How can an antibody grip a surface made largely of loops and strands, where leucines and prolines lie among charged lysines? It must cover nonpolar carbon while leaving each charge a partner or access to water. This is the problem posed by our site, on a green plant protein containing an iron-binding CDGSH-type zinc finger domain.

The target sequence is: PRHPRLPPTDQPTHPSPGRVRARRGLVAVRAEAGVGGINPSIRKEEEKVVDTVLAGELSKPLTPYCRCWRSGTFPLCDGSHLKHNKATGDNVGPLLVKK

The binder, an antibody Fv, starts as: VH: QVQLVQSGAEVKKPGASVKVSCKAFGYTITYDLMHWVRQAPGQGLEWVGWILADDGDTNYAQKFQGRVTMTRDTSISTAYMELSRLRSDDTAVYYCARQNVLIGDKDFLDYWGQGTMVTVSS VL: DIQMTQSPSSVSASVGDRVTIACRASQSVTNDLNWYQQRPGKAPQLLIYAADILESGVPSRFSGSGSGTDFTLTINSLQPEDFATYYCQQSYGYKWTFGGGTKLEIK

Predicted structure:
Amino acid sequence: PRHPRLPPTDQPTHPSPGRVRARRGLVAVRAEAGVGGINPSIRKEEEKVVDTVLAGELSKPLTPYCRCWRSGTFPLCDGSHLKHNKATGDNVGPLLVKK
Amino acid sequence: QVQLVQSGAEVKKPGASVKVSCKAFGYTITYDLMHWVRQAPGQGLEWVGWILADDGDTNYAQKFQGRVTMTRDTSISTAYMELSRLRSDDTAVYYCARQNVLIGDKDFLDYWGQGTMVTVSS
Amino acid sequence: DIQMTQSPSSVSASVGDRVTIACRASQSVTNDLNWYQQRPGKAPQLLIYAADILESGVPSRFSGSGSGTDFTLTINSLQPEDFATYYCQQSYGYKWTFGGGTKLEIK
């Protein structure tokens, strides 16, 4: 028989197009060995990573948002999906928002 | 690897129209803004406008509004600029130049065509 | 429309000199300011984007600075291939504009 799993503790910007507002959390990051997680490193101190984009503040015809969870300018795409795809054989691209 | 190749030089009379093409190699133009920039002999660079290859949406400098039409054919990776009612002061080299919109903060022209000389003279 | 004013319109300098070129916008363009080099008979080439980031392959003797309305391009230790015309260009919003250019000539 196996011991029951304890509950998690953790189990917790100025881009040119529109204003993006990152949420702030106080949840301490738990060291959880999550195999297959989508988000390896972005704002792990927050309970949930949520970004809000104000559509009326977008200034460009197309704005690319990250879907690979590797962007250094998250939530905006910085092209990190290209490196990720080359390393893994995947086909991830950004979400393009048209104004 | 990315290359923009433009159509050849044109000589036109005042009042005519000219259509310059810009064919892209090494990528699919669907997610570009293709810009057009002209340069009269001995003068500076002048922005004409852009076309979004995805849906054909355009934005032109006010000076060219009503005389310029930008189009594209994504099936052959080609953008076009047509300038009508030509005048002698439209004599210039016309460049196409790419802005990649799949990556944020790439608000610049990274690849340029070789230029197309358009000469308007009687 | 955002107007871009470059100065000087031309400058004469010698190989090895340090040159600065100024660019002023009629309103803030944040850091959405690019610099291009154009050699005679050639298409322009991107040198610097986002005010101060060198494009790949551009020699480190080129640098950019500024934000808002006032920007500079600096070339340290001029080389013969640097004698060209330089343009600033704002990329803020939907409509773009170039500065009038600065021609850098050999003294």

Numbering is sequential along each chain. All structures and outcomes here come from computation, and none from laboratory measurement. Each candidate is compared with the reference, the best design so far.

Heavy-chain Asp107, in CDR-H3, lies against target Lys60 and forms a salt bridge with it. What does p.Asp107Glu do? Computed binding goes down, and the candidate cannot be placed reliably. Since the charge is retained, the extra methylene may spoil the geometry of the pair.

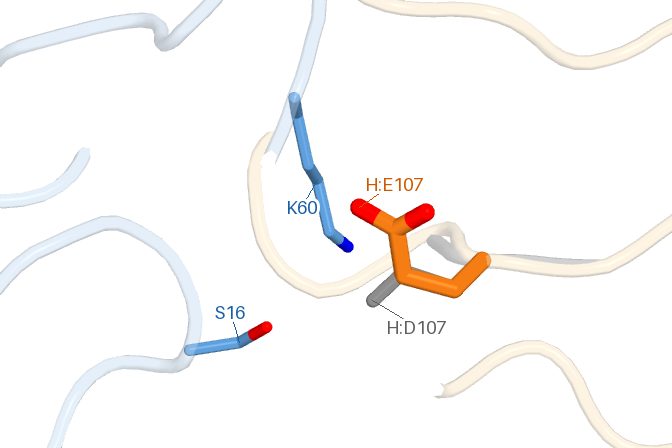
Heavy-chain p.Asp107Glu laid onto the earlier pose, with the old side chain gray, the new one orange, and target Ser16 and Lys60 blue. Each close-up shows one of several predicted models, with close polar atoms joined by dashes; a bond that most other predictions lack is treated as absent in the text.

Does charge matter at heavy-chain Asp55 in CDR-H2, which forms a salt bridge with target Lys98? With p.Asp55Gln, predicted affinity is about the same. Glutamine hydrogen-bonds to that lysine, perhaps compensating for the bridge.

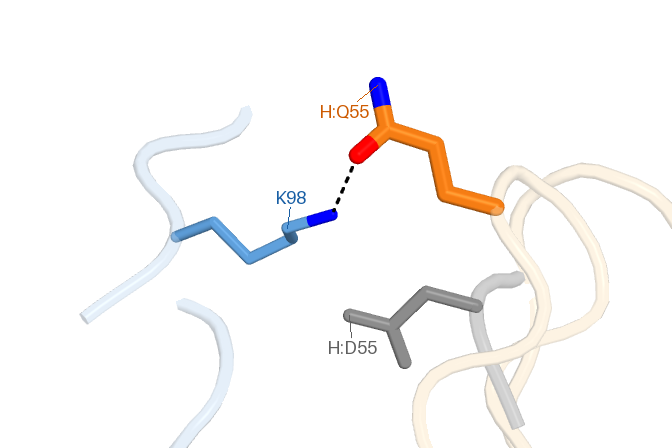
Heavy-chain p.Asp55Gln beside target Lys98.

Heavy-chain Leu102 in CDR-H3 rests on target Pro94 and Leu96. How does p.Leu102Arg fare? It is computed to be unfavorable. No dependable pose emerges, but a charged group probably suits this nonpolar patch poorly.

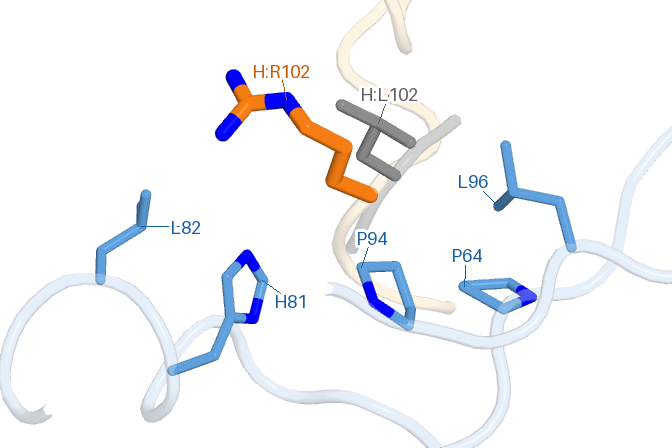
Heavy-chain p.Leu102Arg among target Pro64, His81, Leu82, Pro94 and Leu96.

What if heavy-chain p.Asp55Leu replaces that partner of target Lys98 with a side chain unable to hydrogen-bond? Computed binding is essentially unchanged. Leucine only grazes the lysine, suggesting that neither polar contact at this position adds much. The reference keeps aspartate.

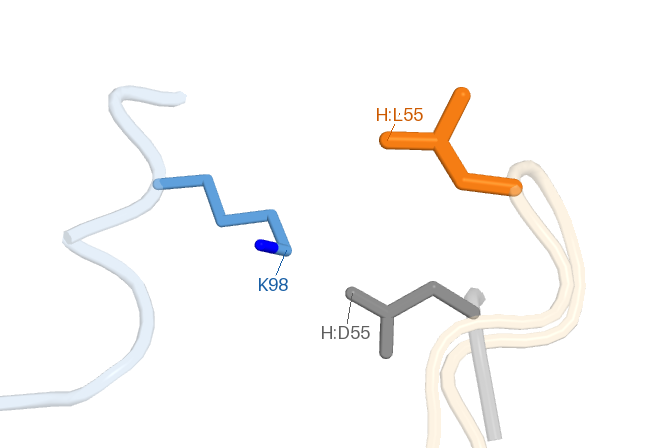
Heavy-chain p.Asp55Leu beside target Lys98.

Heavy-chain Leu33 in CDR-H1 just brushes target Pro61. What comes of enlarging it through p.Leu33Tyr? Predicted affinity is lower. The pose is uncertain, so crowding by the ring is only a possible explanation.

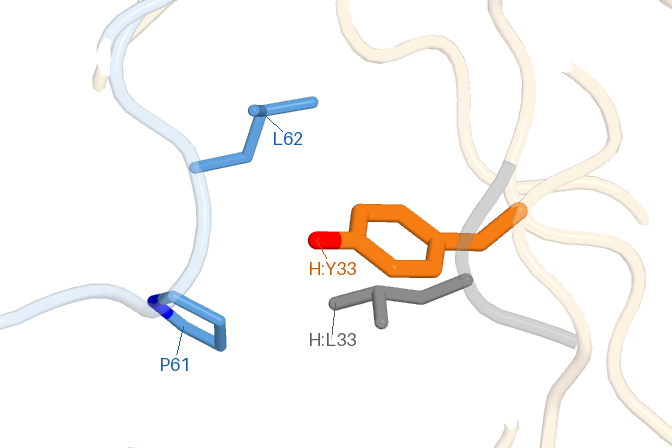
Heavy-chain p.Leu33Tyr with target Pro61 and Leu62.

Light-chain Tyr94 in CDR-L3 lies along target Ser59, Lys60 and Pro61. What happens when p.Tyr94Glu trades the ring for an acid? The substitution is computed to be roughly neutral. Glutamate makes no lasting target contact, so the ring may contribute little in this design. Tyrosine stays.

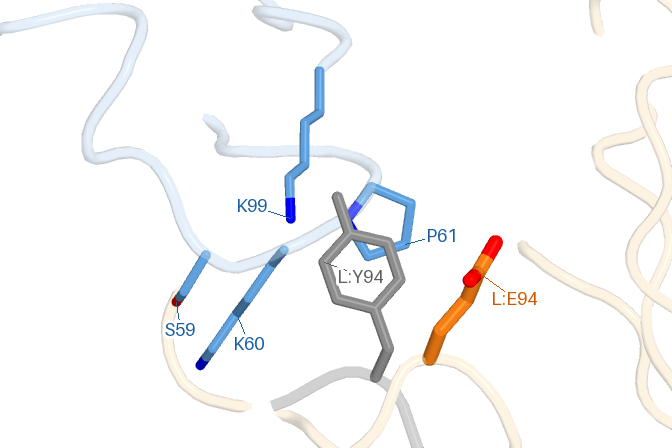
Light-chain p.Tyr94Glu with target Ser59, Lys60, Pro61 and Lys99.

Heavy-chain Asp54 in CDR-H2 has no stable partner on the target. Does p.Asp54Val make a difference? Predicted affinity hardly moves, and the starting design remains the reference. Valine finds no partner either, which probably explains the indifference.

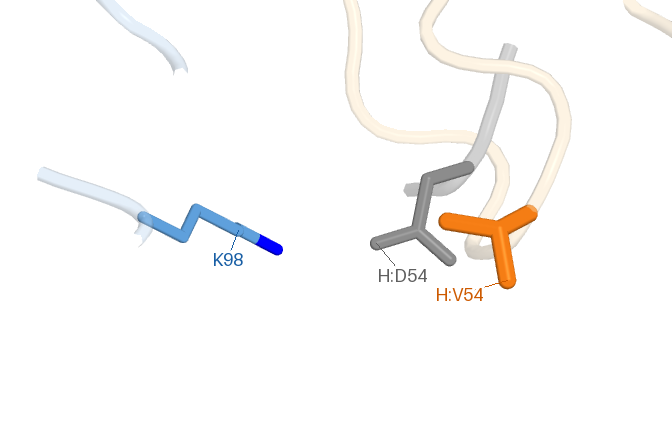
Heavy-chain p.Asp54Val with target Lys98.

Heavy-chain Gly104 in CDR-H3 shares a backbone-to-backbone hydrogen bond with target Cys77. What follows when p.Gly104Val gives it a side chain? Computed binding goes up sharply, and this candidate becomes the reference. Valine keeps the bond and adds packing against target His3 and Leu76. It probably buries more surface, and its branching may also steady the loop.

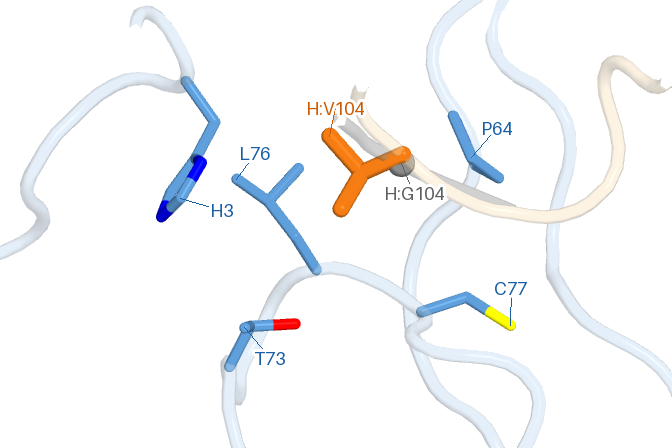
Heavy-chain p.Gly104Val among target His3, Pro64, Thr73, Leu76 and Cys77.

Heavy-chain Leu52 in CDR-H2 meets Leu62 on a target strand. What does removing its side chain through p.Leu52Gly do? Predicted affinity is lower. Glycine loses the contact, while heavy-chain Asp57 gives up its packing and salt bridge with target Lys98, and heavy-chain Asp54 forms a bridge there instead. The new pairing apparently cannot repay these losses.

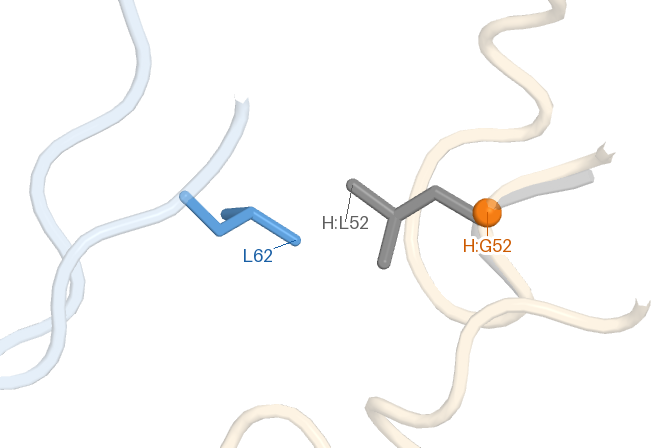
Heavy-chain p.Leu52Gly beside target Leu62.

Light-chain Thr30 in CDR-L1 makes glancing contact with target Arg2. How does a longer polar side chain, p.Thr30Gln, compare? Computed binding stays about level, and threonine is retained. Glutamine holds no consistent contact, suggesting a peripheral position.

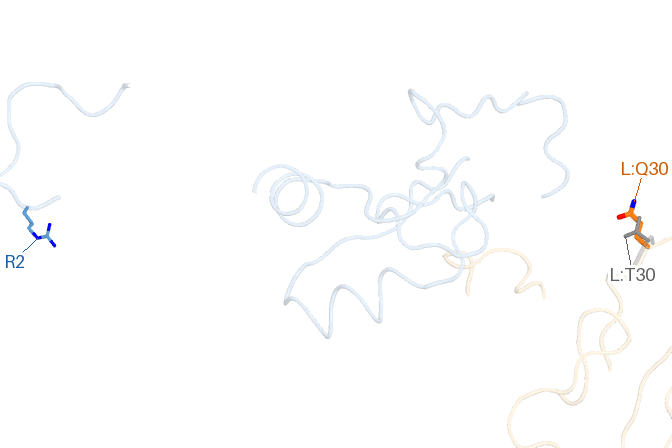
Light-chain p.Thr30Gln with target Arg2.

Heavy-chain Ile103 in CDR-H3 sits against Asp78 and Gly79 in a target loop. What is the effect of making it small and polar with p.Ile103Ser? It is computed to be strongly unfavorable. The candidate has no trustworthy pose, though losing nonpolar bulk against the loop is a plausible cause.

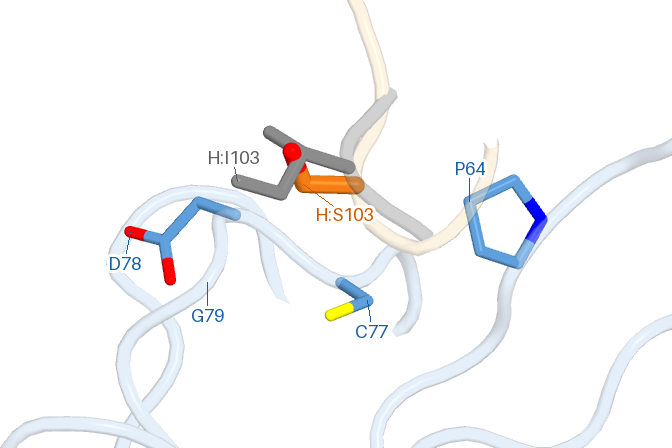
Heavy-chain p.Ile103Ser with target Pro64, Cys77, Asp78 and Gly79.

Heavy-chain Ala53 in CDR-H2 makes no sustained contact with the target. What should we expect from p.Ala53Pro? Predicted affinity is higher, and proline joins heavy-chain Val104 in the reference. Proline does not engage the target either, so contacts do not explain the gain. Its ring restricts the backbone and may favor a useful loop shape.

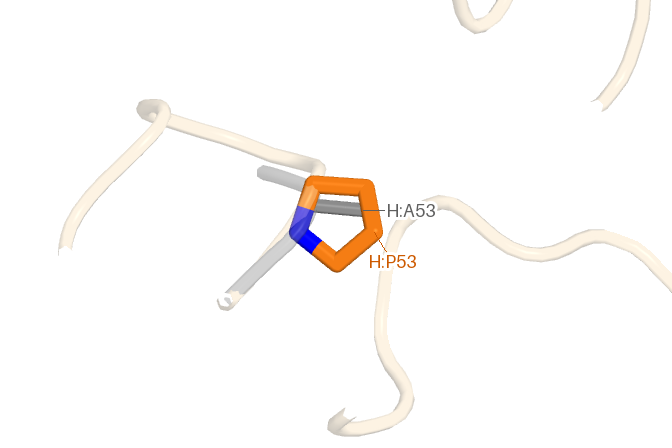
Heavy-chain p.Ala53Pro, with no target residue near enough to draw.

How does an isomer compare where heavy-chain Ile103 meets target Asp78 and Gly79? With p.Ile103Leu, computed binding goes down steeply. Leucine keeps only the Asp78 contact. Elsewhere, heavy-chain Tyr31 gains packing with target Leu96, but heavy-chain Leu33 leaves target Leu62 and heavy-chain Asp57 loses its bridge to target Lys98. Moving the branch point seems to disturb the wider fit.

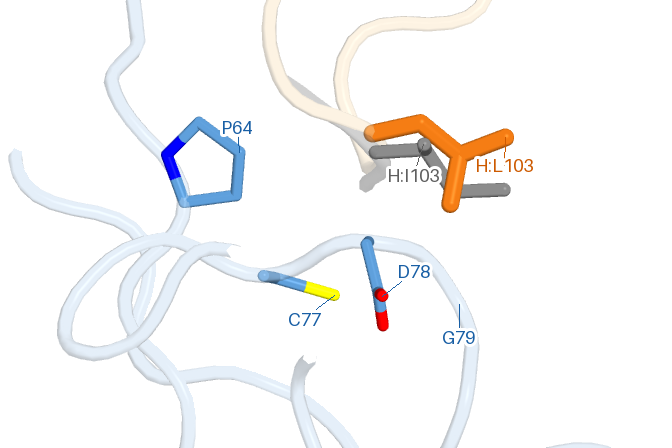
Heavy-chain p.Ile103Leu with target Pro64, Cys77, Asp78 and Gly79.

Heavy-chain Leu52 now touches both Leu62 and Lys98 of the target. What does an aromatic ring, p.Leu52Phe, do there? The substitution is computed to be favorable and enters the reference. Phenylalanine keeps both contacts and reaches target Leu96. Taken with the glycine result, this suggests that covering these strand residues matters.

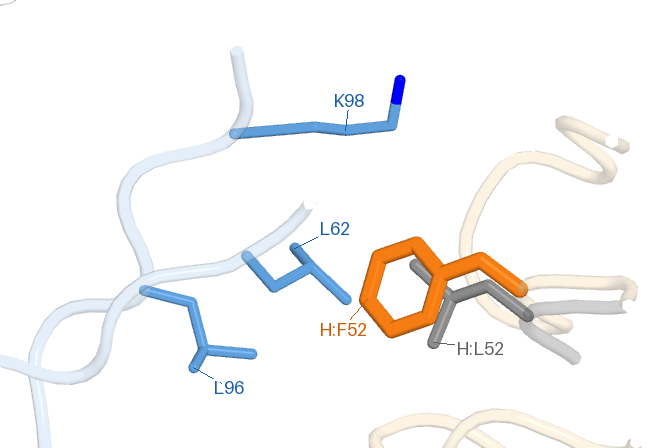
Heavy-chain p.Leu52Phe with target Leu62, Leu96 and Lys98.

And what does the same ring do in heavy-chain p.Ile103Phe, replacing the isoleucine against target Asp78 and Gly79? Predicted affinity is much lower. Yet phenylalanine keeps both contacts and adds His81 and Leu82 in a target helix, while heavy-chain Val104 gains target Pro64. The contacts do not account for the loss; all three substitutions here suggest a need for isoleucine's particular shape.

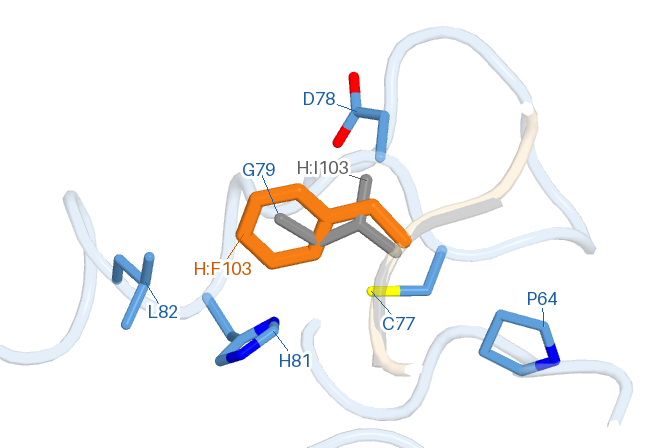
Heavy-chain p.Ile103Phe among target Pro64, Cys77, Asp78, Gly79, His81 and Leu82.

Light-chain Gly93 in CDR-L3 skims target Ser59, Lys60 and Pro61. Where does p.Gly93Trp take us? Computed binding goes down. Tryptophan settles on no target residue, and neighboring light-chain Tyr94 loses its packing with target Pro61 and its hydrogen bond to the backbone of target Lys99. The bulk may displace the loop.

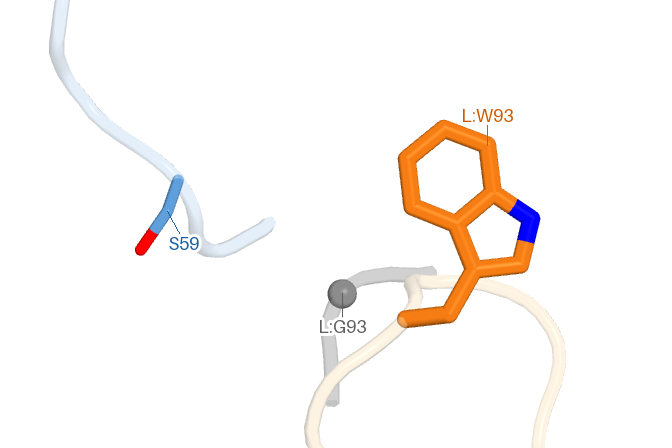
Light-chain p.Gly93Trp with target Ser59.

Heavy-chain Asp105 in CDR-H3 has no persistent target contact. What results from making it nonpolar with p.Asp105Ile? Predicted affinity is lower. Isoleucine also lacks a partner, leaving the result unexplained by contacts; aspartate may better suit the loop's shape or solvation.

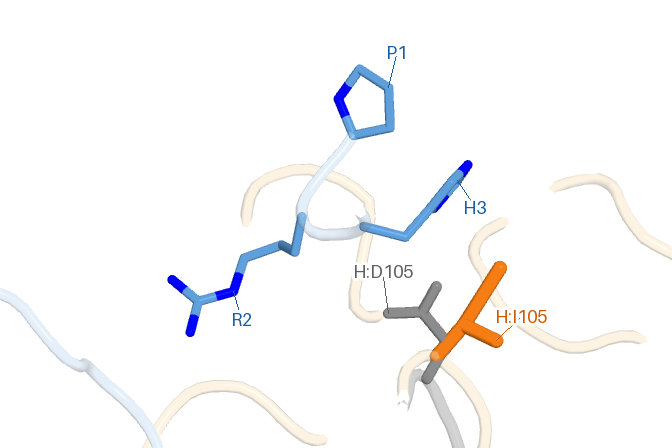
Heavy-chain p.Asp105Ile with target Pro1, Arg2 and His3.

The best candidate overall combines heavy-chain p.Ala53Pro, p.Leu52Phe and p.Gly104Val. Its predicted affinity is much higher than that of the starting design, and its interface is modelled with confidence.

Its sequence is: VH: QVQLVQSGAEVKKPGASVKVSCKAFGYTITYDLMHWVRQAPGQGLEWVGWIFPDDGDTNYAQKFQGRVTMTRDTSISTAYMELSRLRSDDTAVYYCARQNVLIVDKDFLDYWGQGTMVTVSS VL: DIQMTQSPSSVSASVGDRVTIACRASQSVTNDLNWYQQRPGKAPQLLIYAADILESGVPSRFSGSGSGTDFTLTINSLQPEDFATYYCQQSYGYKWTFGGGTKLEIK

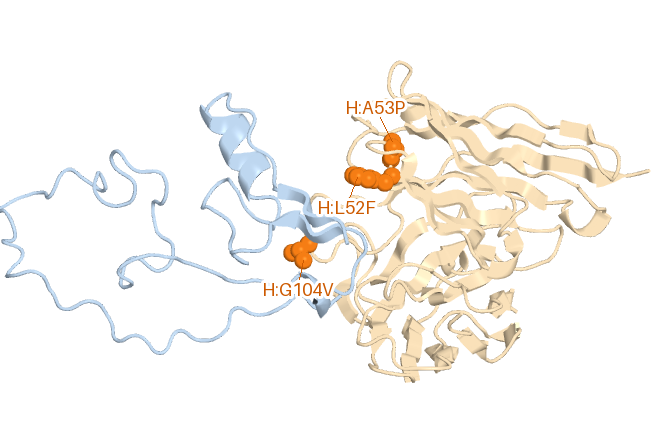
The whole final complex, with the target pale blue, the binder pale orange, and side chains that differ from the start as orange spheres.

What, then, does this target want? The predictions favor a closely fitted nonpolar stretch in heavy-chain CDR-H3: Val101 on target Leu62, Leu102 on target Pro94 and Leu96, specifically isoleucine at 103 against target Asp78 and Gly79, and Val104 against target Leu76, with its backbone bonded to target Cys77. In heavy-chain CDR-H2 they favor phenylalanine at 52, across target Leu62, Leu96 and Lys98, followed by proline.

Around this core, acids meet the lysines. Target Lys60 pairs with light-chain Asp32 and heavy-chain Asp107, the latter preferred over glutamate. Target Lys98 pairs with heavy-chain Asp57 and Asp55, although the charge at 55 appears dispensable. Heavy-chain Trp50 and light-chain Tyr94 cover target Pro61.

The predictions disfavor arginine at heavy-chain 102, reshaping 103, stripping the side chain from 52, isoleucine at 105, and large rings at heavy-chain 33 or light-chain 93. Added bulk seems to pay only where its shape fits.